Designing a minibinder against a Bacteroidota nuclear pore complex subunit

The target is a nuclear pore complex subunit from Bacteroidota.

Target sequence: MKELKIESTPRTPFLHFDPNTGRLEMKGRSTPDNALGFFKKLFEWLAEYKLYPNKETALHIQLEYFNTSSSKCLFDIFKTLIELNGEKSKVSVVWYYNGEDDDMKETGDDYKSMINLPFTMVNTAEE

Starting binder sequence: NKKKEEEEEDEKFFQVFLRQFASIAARELSEKIKKNGSSIDLEEFVKELAKEIKEAFKDEDAIDNINFEEIFKELKEEFKKNLKRRVR

Here is the predicted structure of the unmutated complex.
């Protein structure tokens, strides 16, 4: 299957989901007026990817900010990844935050505490 | 006991998402107040947010067991905190 690659805009993040490496990347800001419309391609891609996933899948999230509708989509993304994790694919999450951004660090810590996947916090302000 | 443990984990997962949802909504509201200079009734904001949460998560089994009073208390605290902040 083909990779999913969507360039960022002022209101939507960069997406790069590579099925051959299992690297799924989301970076930037997510404030779309219609989050379901923007994330529809991501969910369609994930549905196909789950049929023949890479043996390892890693979601790399580096969001500066996301709105409430994007938050619901992120909830659904994490549920999908939890379902994918198993014999076909070992799934993990890497959460990037700026050390000066207390809100994004706290958000990542909250998700880490309750999402049943390997979940790594990375401070982008460190070398 | 397996099903019971899965339901408890789903409820915890759902509660964390509700907390994050409320925090983000409070931030968005405070930015609208700063930008427009409008007087917004906090009680009305909480009512509208509760409707949005219930509609967005209506298909989640955990929604029936959630203590919305505690979540709205956290939302009000996040809202007060965010009135003192700039957009990030």
């Amino acid at each position: 299957m083909k990779e999913l690659k969507i360039e960022s805009t002022p209101r939507t993040p960069f997406l790069h989901f590579d099925p051959n490496t299992g690297r799924l990347e989301m970076k930037g800001r997510s404030t779309p007026d219609n989050a379901l419309g923007f994330f529809k391609k991501l969910f369609e891609w994930l549905a196909e990817y789950k049929l023949y996933p890479n043996k390892e899948t890693a979601l790399h999230i580096q969001l500066e900010y996301f709105n409430t509708s994007s938050s619901k989509c992120l909830f659904d993304i994490f549920k999908t990844l939890i379902e994918l994790n198993g014999e076909k694919s070992k799934v993990s999450v890497v959460w990037y935050y700026n050390g000066e951004d207390d809100d994004m660090k706290e958000t990542g810590d909250d998700y880490k505490s309750m999402i049943n996947l390997p979940f790594t916090m990375v401070n982008t302000a460190e070398e | 006991n397996k099903k019971k443990e899965e339901e408890e984990e789903d409820e915890k997962f759902f509660q964390v998402f509700l907390r994050q949802f409320a925090s983000i909504a409070a931030r968005e509201l405070s930015e609208k107040i700063k930008k427009n200079g409008s007087s917004i009734d906090l009680e009305e904001f909480v009512k509208e947010l509760a409707k949005e949460i219930k509609e967005a998560f209506k298909d989640e089994d955990a929604i029936d067991n959630i203590n919305f009073e505690e979540i709205f208390k956290e939302l009000k605290e996040e809202f007060k905190k965010n009135l003192k902040r700039r957009v990030r």

Every structure and binding effect described here is a computed prediction, not a measurement.

1. What impact do Phe13Val and Ile24Asn, both in the binder's first helix, have on predicted binding strength? Result: It decreases. In the starting design, binder Phe13 rests against target Phe75, Met114 and Ile115, while binder Ile24 lies on target Phe66, Asn67 and Thr68. The mutant cannot be placed reliably on the target. Shrinking one hydrophobic side chain and making the other polar plausibly costs packing, though their effects cannot be separated. The starting design remains the parent sequence.

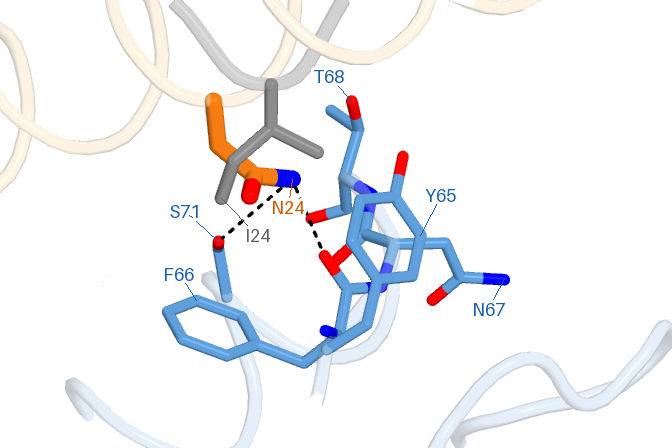
Ile24Asn near target Phe66, Asn67 and Thr68, with the old side chain in gray, the new one in orange and target residues in blue. Only one of the repeated predictions is pictured each time, with dashes for its possible hydrogen bonds; the text follows the consensus of the predictions, so the two can differ.

2. What does Phe13Met do to affinity for the target, as modelled? Result: It leaves predicted affinity about the same. The flexible, hydrophobic methionine keeps target Phe75 and trades target Met114 and Ile115 for Lys79 and Ile82. Binder Phe17 picks up target Ile115, while other contacts lapse, including the salt bridge from binder Arg19 to target Glu106. Gains and losses seem to cancel, and the mutation is not kept.

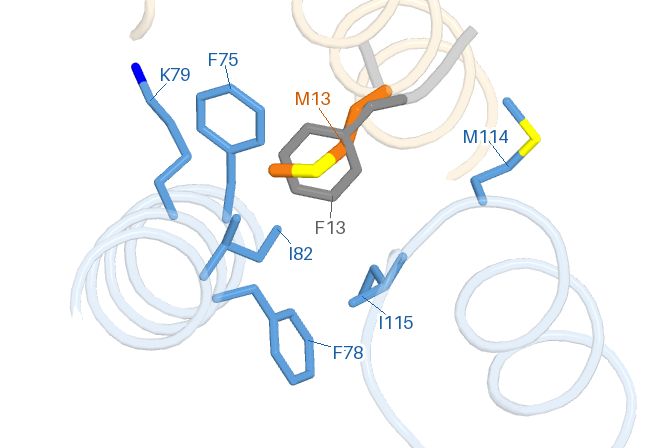
Phe13Met among target Phe75, Lys79, Ile82, Met114 and Ile115.

3. Can you predict the consequence of Arg19Gly for target engagement? Result: Probably weaker engagement. From the first helix, binder Arg19 forms salt bridges with target Glu106 and Asp110, whereas the mutant has no dependable bound arrangement. Glycine removes the positive charge and also tends to destabilize helices, so either effect could be responsible. The parent sequence stands.

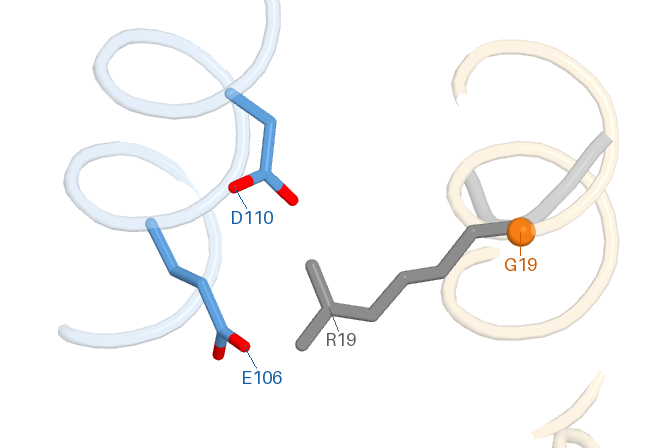
Arg19Gly beside target Glu106 and Asp110.

4. How would you rate Phe13Leu with Gln20Val: helps, hurts, or neutral? Result: Predicted to help. Binder Leu13 keeps target Phe75 and Ile115, gives up Met114 and adds Phe78 and Lys79. Further along the first helix, binder Gln20 hydrogen-bonds to target Thr107 and Asp110. Valine forfeits those bonds but still sits against target Thr107 and Tyr111, and now reaches Phe66. Aliphatic side chains may fit this largely hydrophobic surface better, though neither mutation can be credited alone. Both enter the parent sequence.

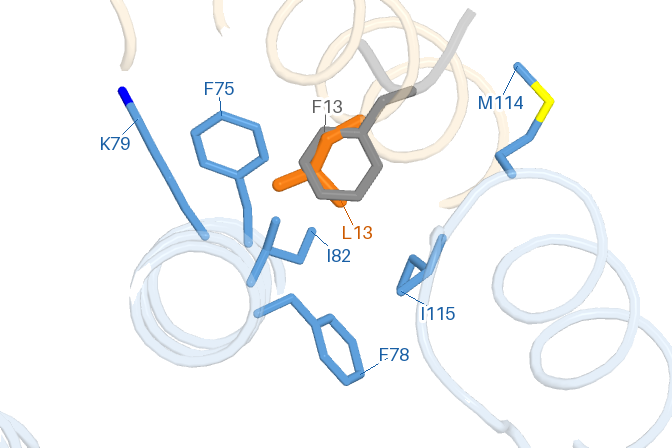
Phe13Leu among target Phe75, Phe78, Lys79 and Ile115.

5. How do Glu9Gln and Phe21Asp, in the first helix, affect computed binding strength? Result: It decreases sharply. Binder Glu9 only grazes target Ile82 and Asn116, while binder Phe21 leans on target Thr68. No trustworthy complex emerges for the mutant. Replacing an aromatic ring with a charge that is costly to bury seems the likelier cause, but this trial does not isolate it. Both mutations are dropped.

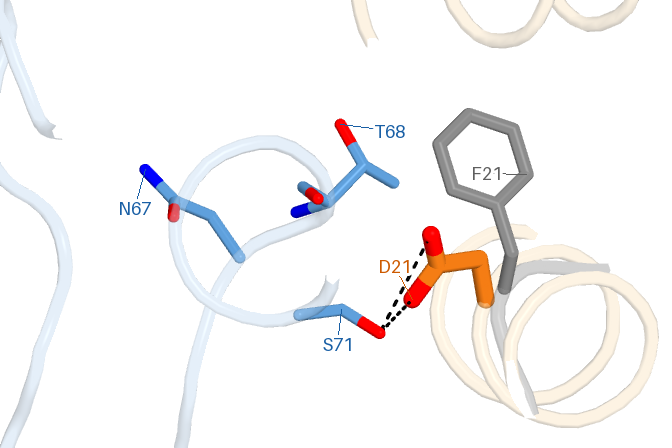
Phe21Asp near target Asn67, Thr68 and Ser71.

6. What does Glu52Ile do to predicted affinity? Result: Reduces it. Glu52, in the binder's second helix, hydrogen-bonds to target Thr68. An isoleucine side chain cannot make that bond and finds no lasting contact. Further along, binder Ala56, Phe57 and Glu60 lose their contacts with target Lys72, Phe75 and Lys79, respectively, suggesting that this whole stretch loosens. The parent sequence keeps Glu52.

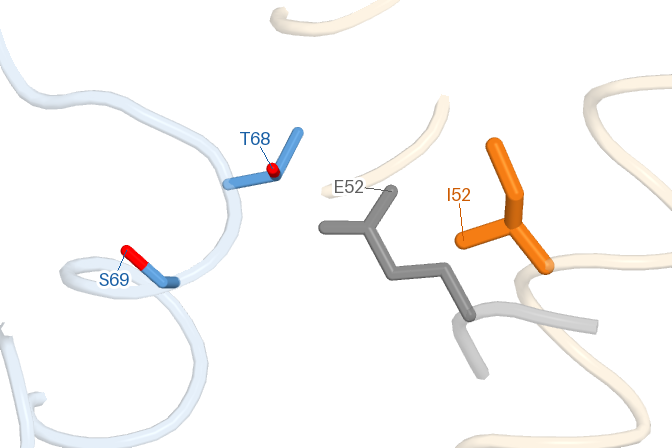
Glu52Ile beside target Thr68 and Ser69.

7. What would you expect Val20Met to mean for target engagement? Result: Probably weaker engagement. Methionine retains target Thr107 and Tyr111 but loses Phe66, and the hydrogen bond from binder Glu52 to target Thr68 disappears. The site appears to suit compact, branched valine better than a longer hydrophobic chain. Val20 stays in the parent sequence.

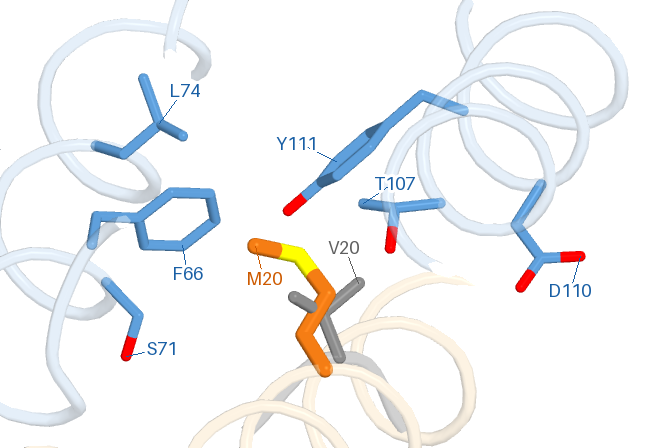
Val20Met among target Phe66, Thr107 and Tyr111.

8. Does Val16Ile together with Val20Met help, hurt, or make no difference? Result: Predicted to hurt badly. Binder Val16 nestles against target Asp110, Tyr111 and Met114, one helical turn from binder Val20, which shares target Tyr111. With both enlarged, the binder's placement becomes uncertain. Since Val20Met alone costs less, isoleucine probably adds to the damage, perhaps through crowding. Neither mutation is kept.

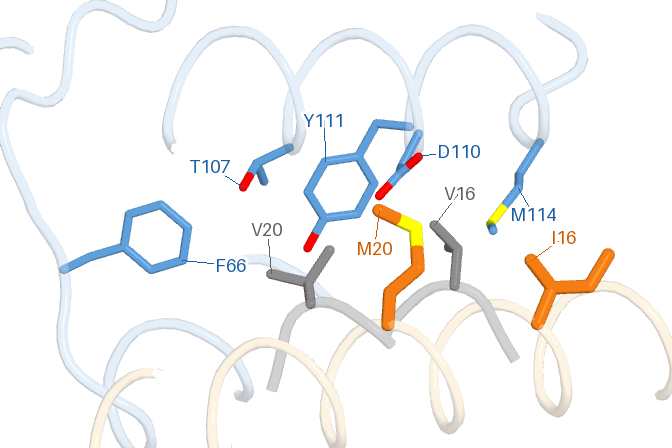
Val16Ile and Val20Met with target Phe66, Thr107, Asp110, Tyr111 and Met114.

9. What is the impact of Phe57Arg on modelled binding strength? Result: It decreases. Phe57, in the binder's second helix, lies against target Lys72 and Phe75. Arginine holds neither, and binder Glu60 loses its salt bridge to target Lys79. A positive side chain is presumably a poor substitute for a ring beside a lysine and a phenylalanine. The parent sequence is unchanged.

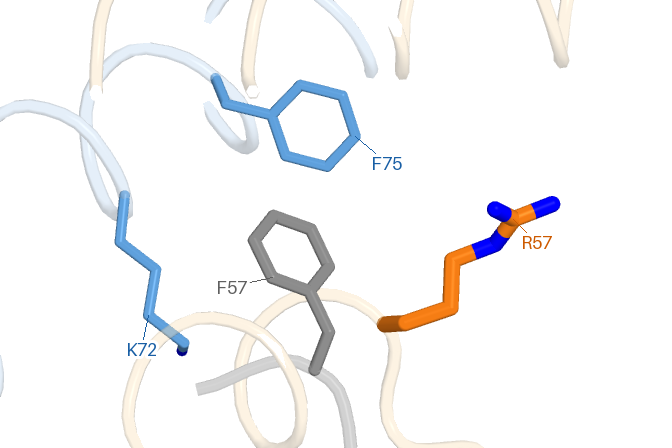
Phe57Arg beside target Lys72 and Phe75.

10. A basic question, perhaps, but what does Glu60Asp do to predicted affinity? Result: Raises it greatly. In this binder loop, either acid forms a salt bridge with target Lys79 and sits near the like charge of target Asp76, so the local contacts do not explain the gain. The new salt bridges are in the third helix, from binder Arg85 to target Glu106 and from binder Arg86 to target Asp103. The shorter side chain may let the binder settle differently. Asp60 joins the parent sequence.

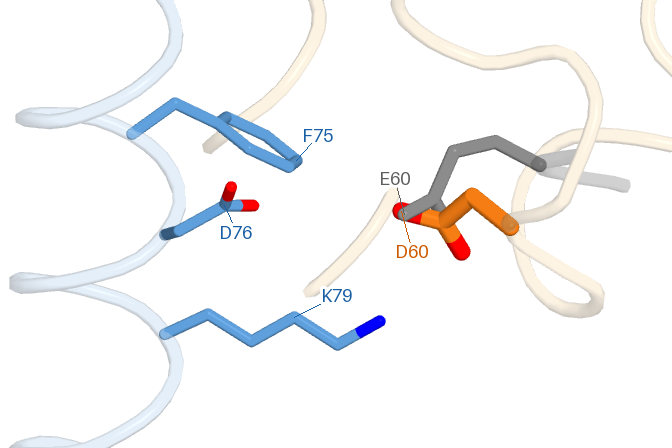
Glu60Asp near target Phe75, Asp76 and Lys79.

11. What consequence do you predict Phe17Leu has for target engagement? Result: Probably much weaker engagement. Phe17, in the binder's first helix, spreads across target Ser71, Lys72 and Phe75. With leucine there, no reliable binding position is found. Leucine is hydrophobic too, so the size or flat shape of the ring seems to matter. The parent sequence retains Phe17.

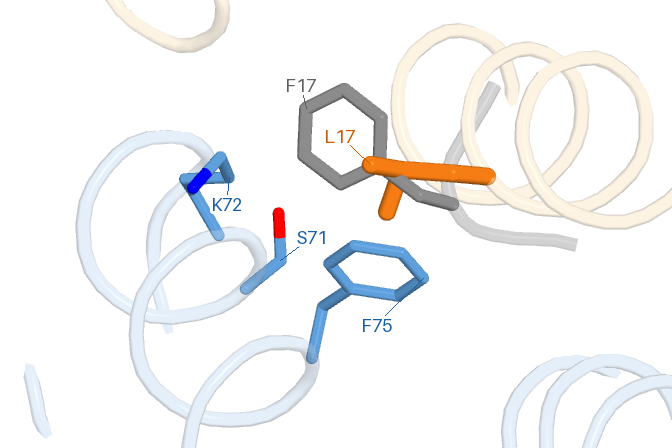
Phe17Leu against target Ser71, Lys72 and Phe75.

12. How does Phe57Thr rate: helpful, harmful, or neutral? Result: Very harmful, by prediction. Where phenylalanine covers target Lys72 and Phe75, threonine merely brushes Lys72. Binder Leu13 also loses target Phe78, and binder Glu52 its hydrogen bond to target Thr68. Taken with the arginine trial, this suggests that the position needs a large nonpolar surface. The mutation is discarded.

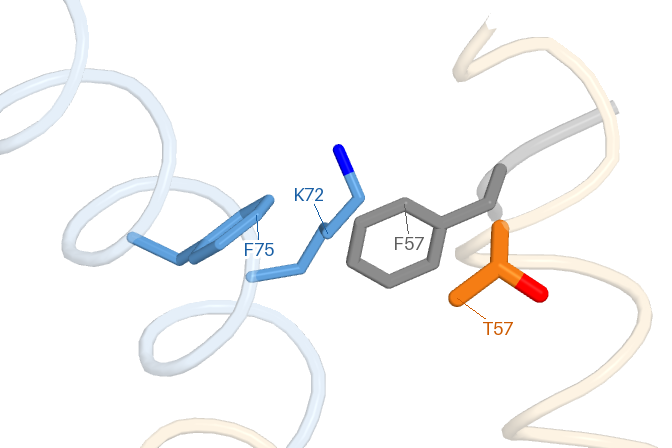
Phe57Thr beside target Lys72 and Phe75.

13. What impact do Phe21Leu and Arg27Asn, both in the first helix, have on expected binding strength? Result: It decreases steeply. Binder Leu21 still touches target Thr68. Binder Arg27 lies along target Tyr65 and forms a salt bridge with target Asp103, whereas asparagine offers only a hydrogen bond to that acid. Binder Glu28 also loses target Tyr65, and binder Phe57 loses target Phe75, despite some new packing elsewhere. Losing arginine's reach and charge is a plausible cause, but the leucine may contribute. Neither is carried forward.

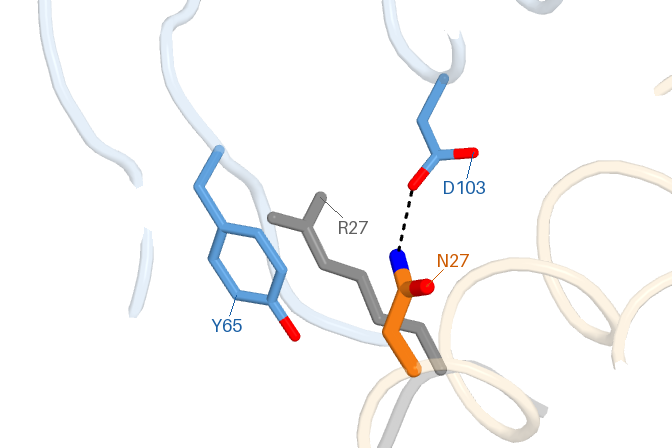
Arg27Asn with target Tyr65 and Asp103.

14. What does Asp60Ala do to computed affinity? Result: Reduces it greatly. Alanine has no stable contact with the target, so the salt bridge to target Lys79 goes, as does the one between binder Arg86 and target Asp103. Any relief from repulsion by target Asp76 appears too small to compensate. The parent sequence keeps Asp60.

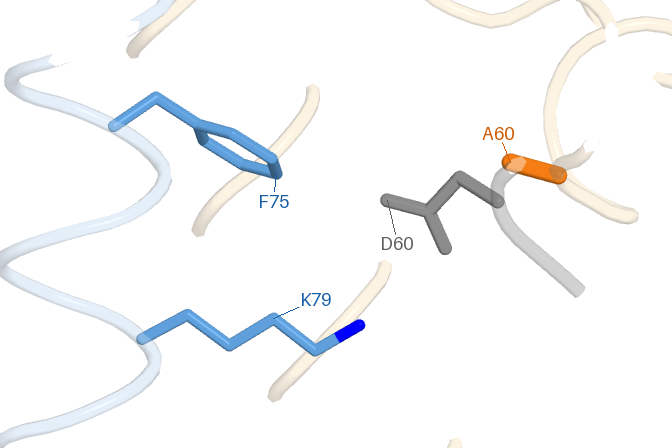
Asp60Ala near target Phe75 and Lys79.

15. Can you predict how Ala56Leu affects target engagement? Result: Probably stronger engagement. Ala56, in the binder's second helix, touches target Lys72. Leucine keeps that contact and extends to target Ser69, while Ala62 in the binder's loop comes to rest on target Phe75. The larger side chain likely fills space that alanine leaves open. Leu56 becomes part of the parent sequence.

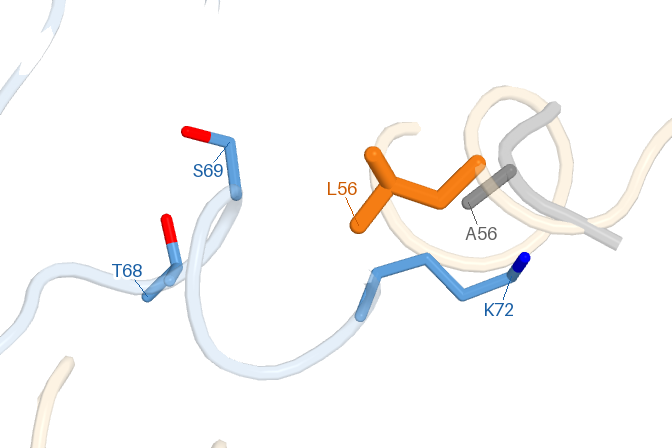
Ala56Leu beside target Thr68, Ser69 and Lys72.

16. How would you rate Ser23Lys: helps, hurts, or neutral? Result: Predicted to hurt. Ser23, in the binder's first helix, has no consistent target contact, and lysine adds salt bridges to target Glu106 and Asp110. Binder Lys81 also pairs with target Glu106, but binder Glu78 now brings a like charge near that acid. Meanwhile, binder Arg27 leaves target Tyr65, and binder Asp60 loses a salt bridge that it makes to target Lys72 in the parent sequence. These disturbances may outweigh the new pairs, and the mutation is not kept.

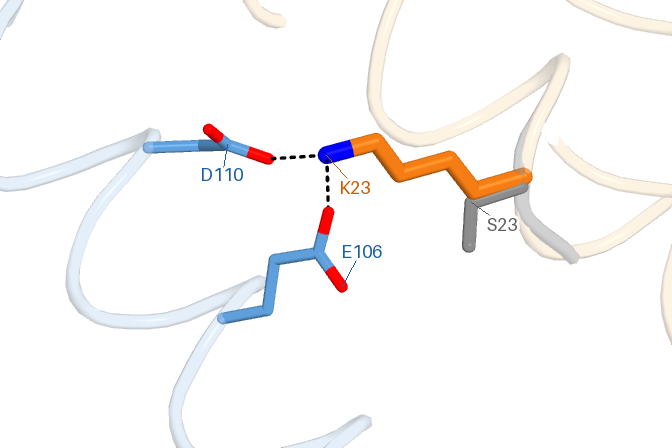
Ser23Lys near target Glu106 and Asp110.

17. How do Phe17Leu and Leu49Tyr together affect predicted binding strength? Result: It decreases. Binder Leu17 meets target Ser71, Lys72 and Phe75, as the ring does. In the second helix, binder Leu49 has no regular target partner, while tyrosine touches and hydrogen-bonds to target Thr68. Alongside other small gains, binder Leu13 loses target Phe78 and Lys79, and binder Gln15 loses target Met114. The setback is milder than with Phe17Leu alone, but the parent sequence now carries Leu56, so tyrosine cannot be credited for that. Both mutations are dropped.

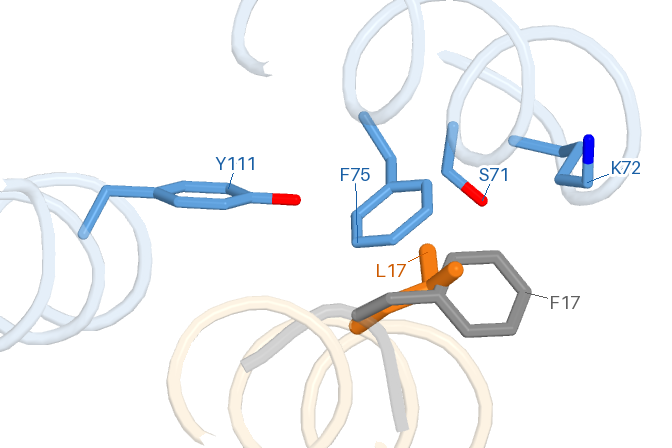
Phe17Leu with target Ser71, Lys72, Phe75 and Tyr111.

18. What does Glu52Gln do to modelled affinity? Result: Leaves it about where it is. The hydrogen bond to target Thr68 fades to a glancing contact, so neither that bond nor the charge seems essential. The earlier cost of isoleucine here may instead reflect its branched, nonpolar shape. The parent sequence keeps Glu52.

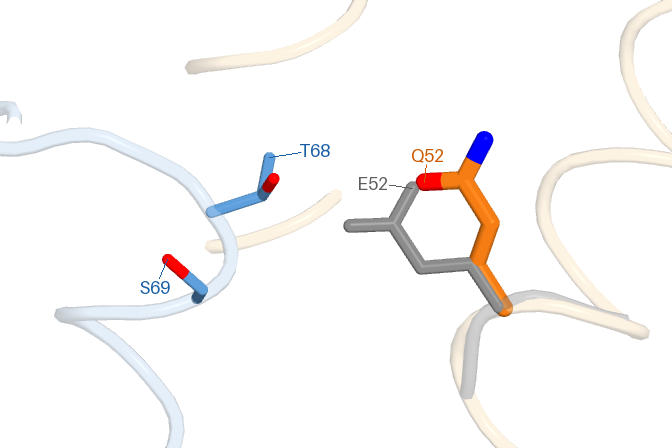
Glu52Gln beside target Thr68 and Ser69.

The best design overall comes from trial 15. It carries Phe13Leu, Gln20Val, Ala56Leu and Glu60Asp, and is predicted to bind far better than the starting design.

Final binder sequence: NKKKEEEEEDEKLFQVFLRVFASIAARELSEKIKKNGSSIDLEEFVKELAKEIKELFKDDDAIDNINFEEIFKELKEEFKKNLKRRVR

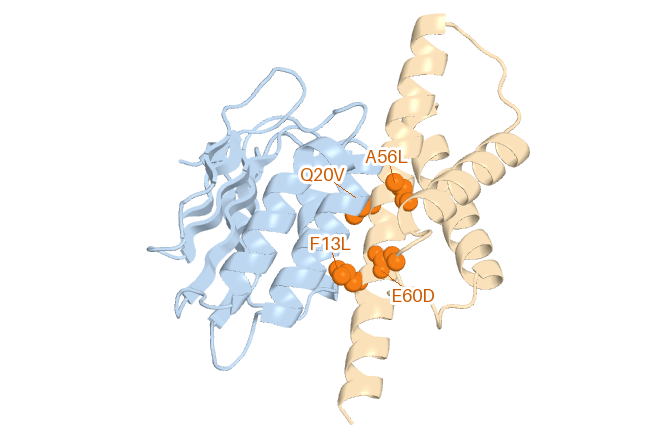
The final complex, with the target in pale blue, the binder in pale orange and the side chains that differ from the start as orange spheres.

Against this target, the predictions favor a hydrophobic stripe along the binder's first helix. Binder Leu13 meets target Phe75, Phe78 and Ile115, although phenylalanine and methionine also appear workable there. Compact valines at binder positions 16 and 20 suit the surface around target Tyr111, and an aromatic ring at position 17 suits target Ser71, Lys72 and Phe75. Binder Phe21 and Ile24, changed only alongside other mutations, cover the area around target Thr68. On the second helix, the predictions favor large nonpolar side chains, binder Leu56 and Phe57, around target Lys72, and a polar glutamate or glutamine at binder position 52.

Around that core, the predictions favor complementary charges: binder Arg19 with target Asp110, binder Arg27 and Arg86 with target Asp103, binder Arg85 with target Glu106, and especially a short acid, binder Asp60, with target Lys72 and Lys79. They disfavor enlarging the two valines together or lengthening binder Val20, replacing the rings of binder Phe17 and Phe57, and stripping the side chains from binder Arg19 or Asp60. They also disfavor lysine at binder position 23, where new salt bridges come with losses elsewhere.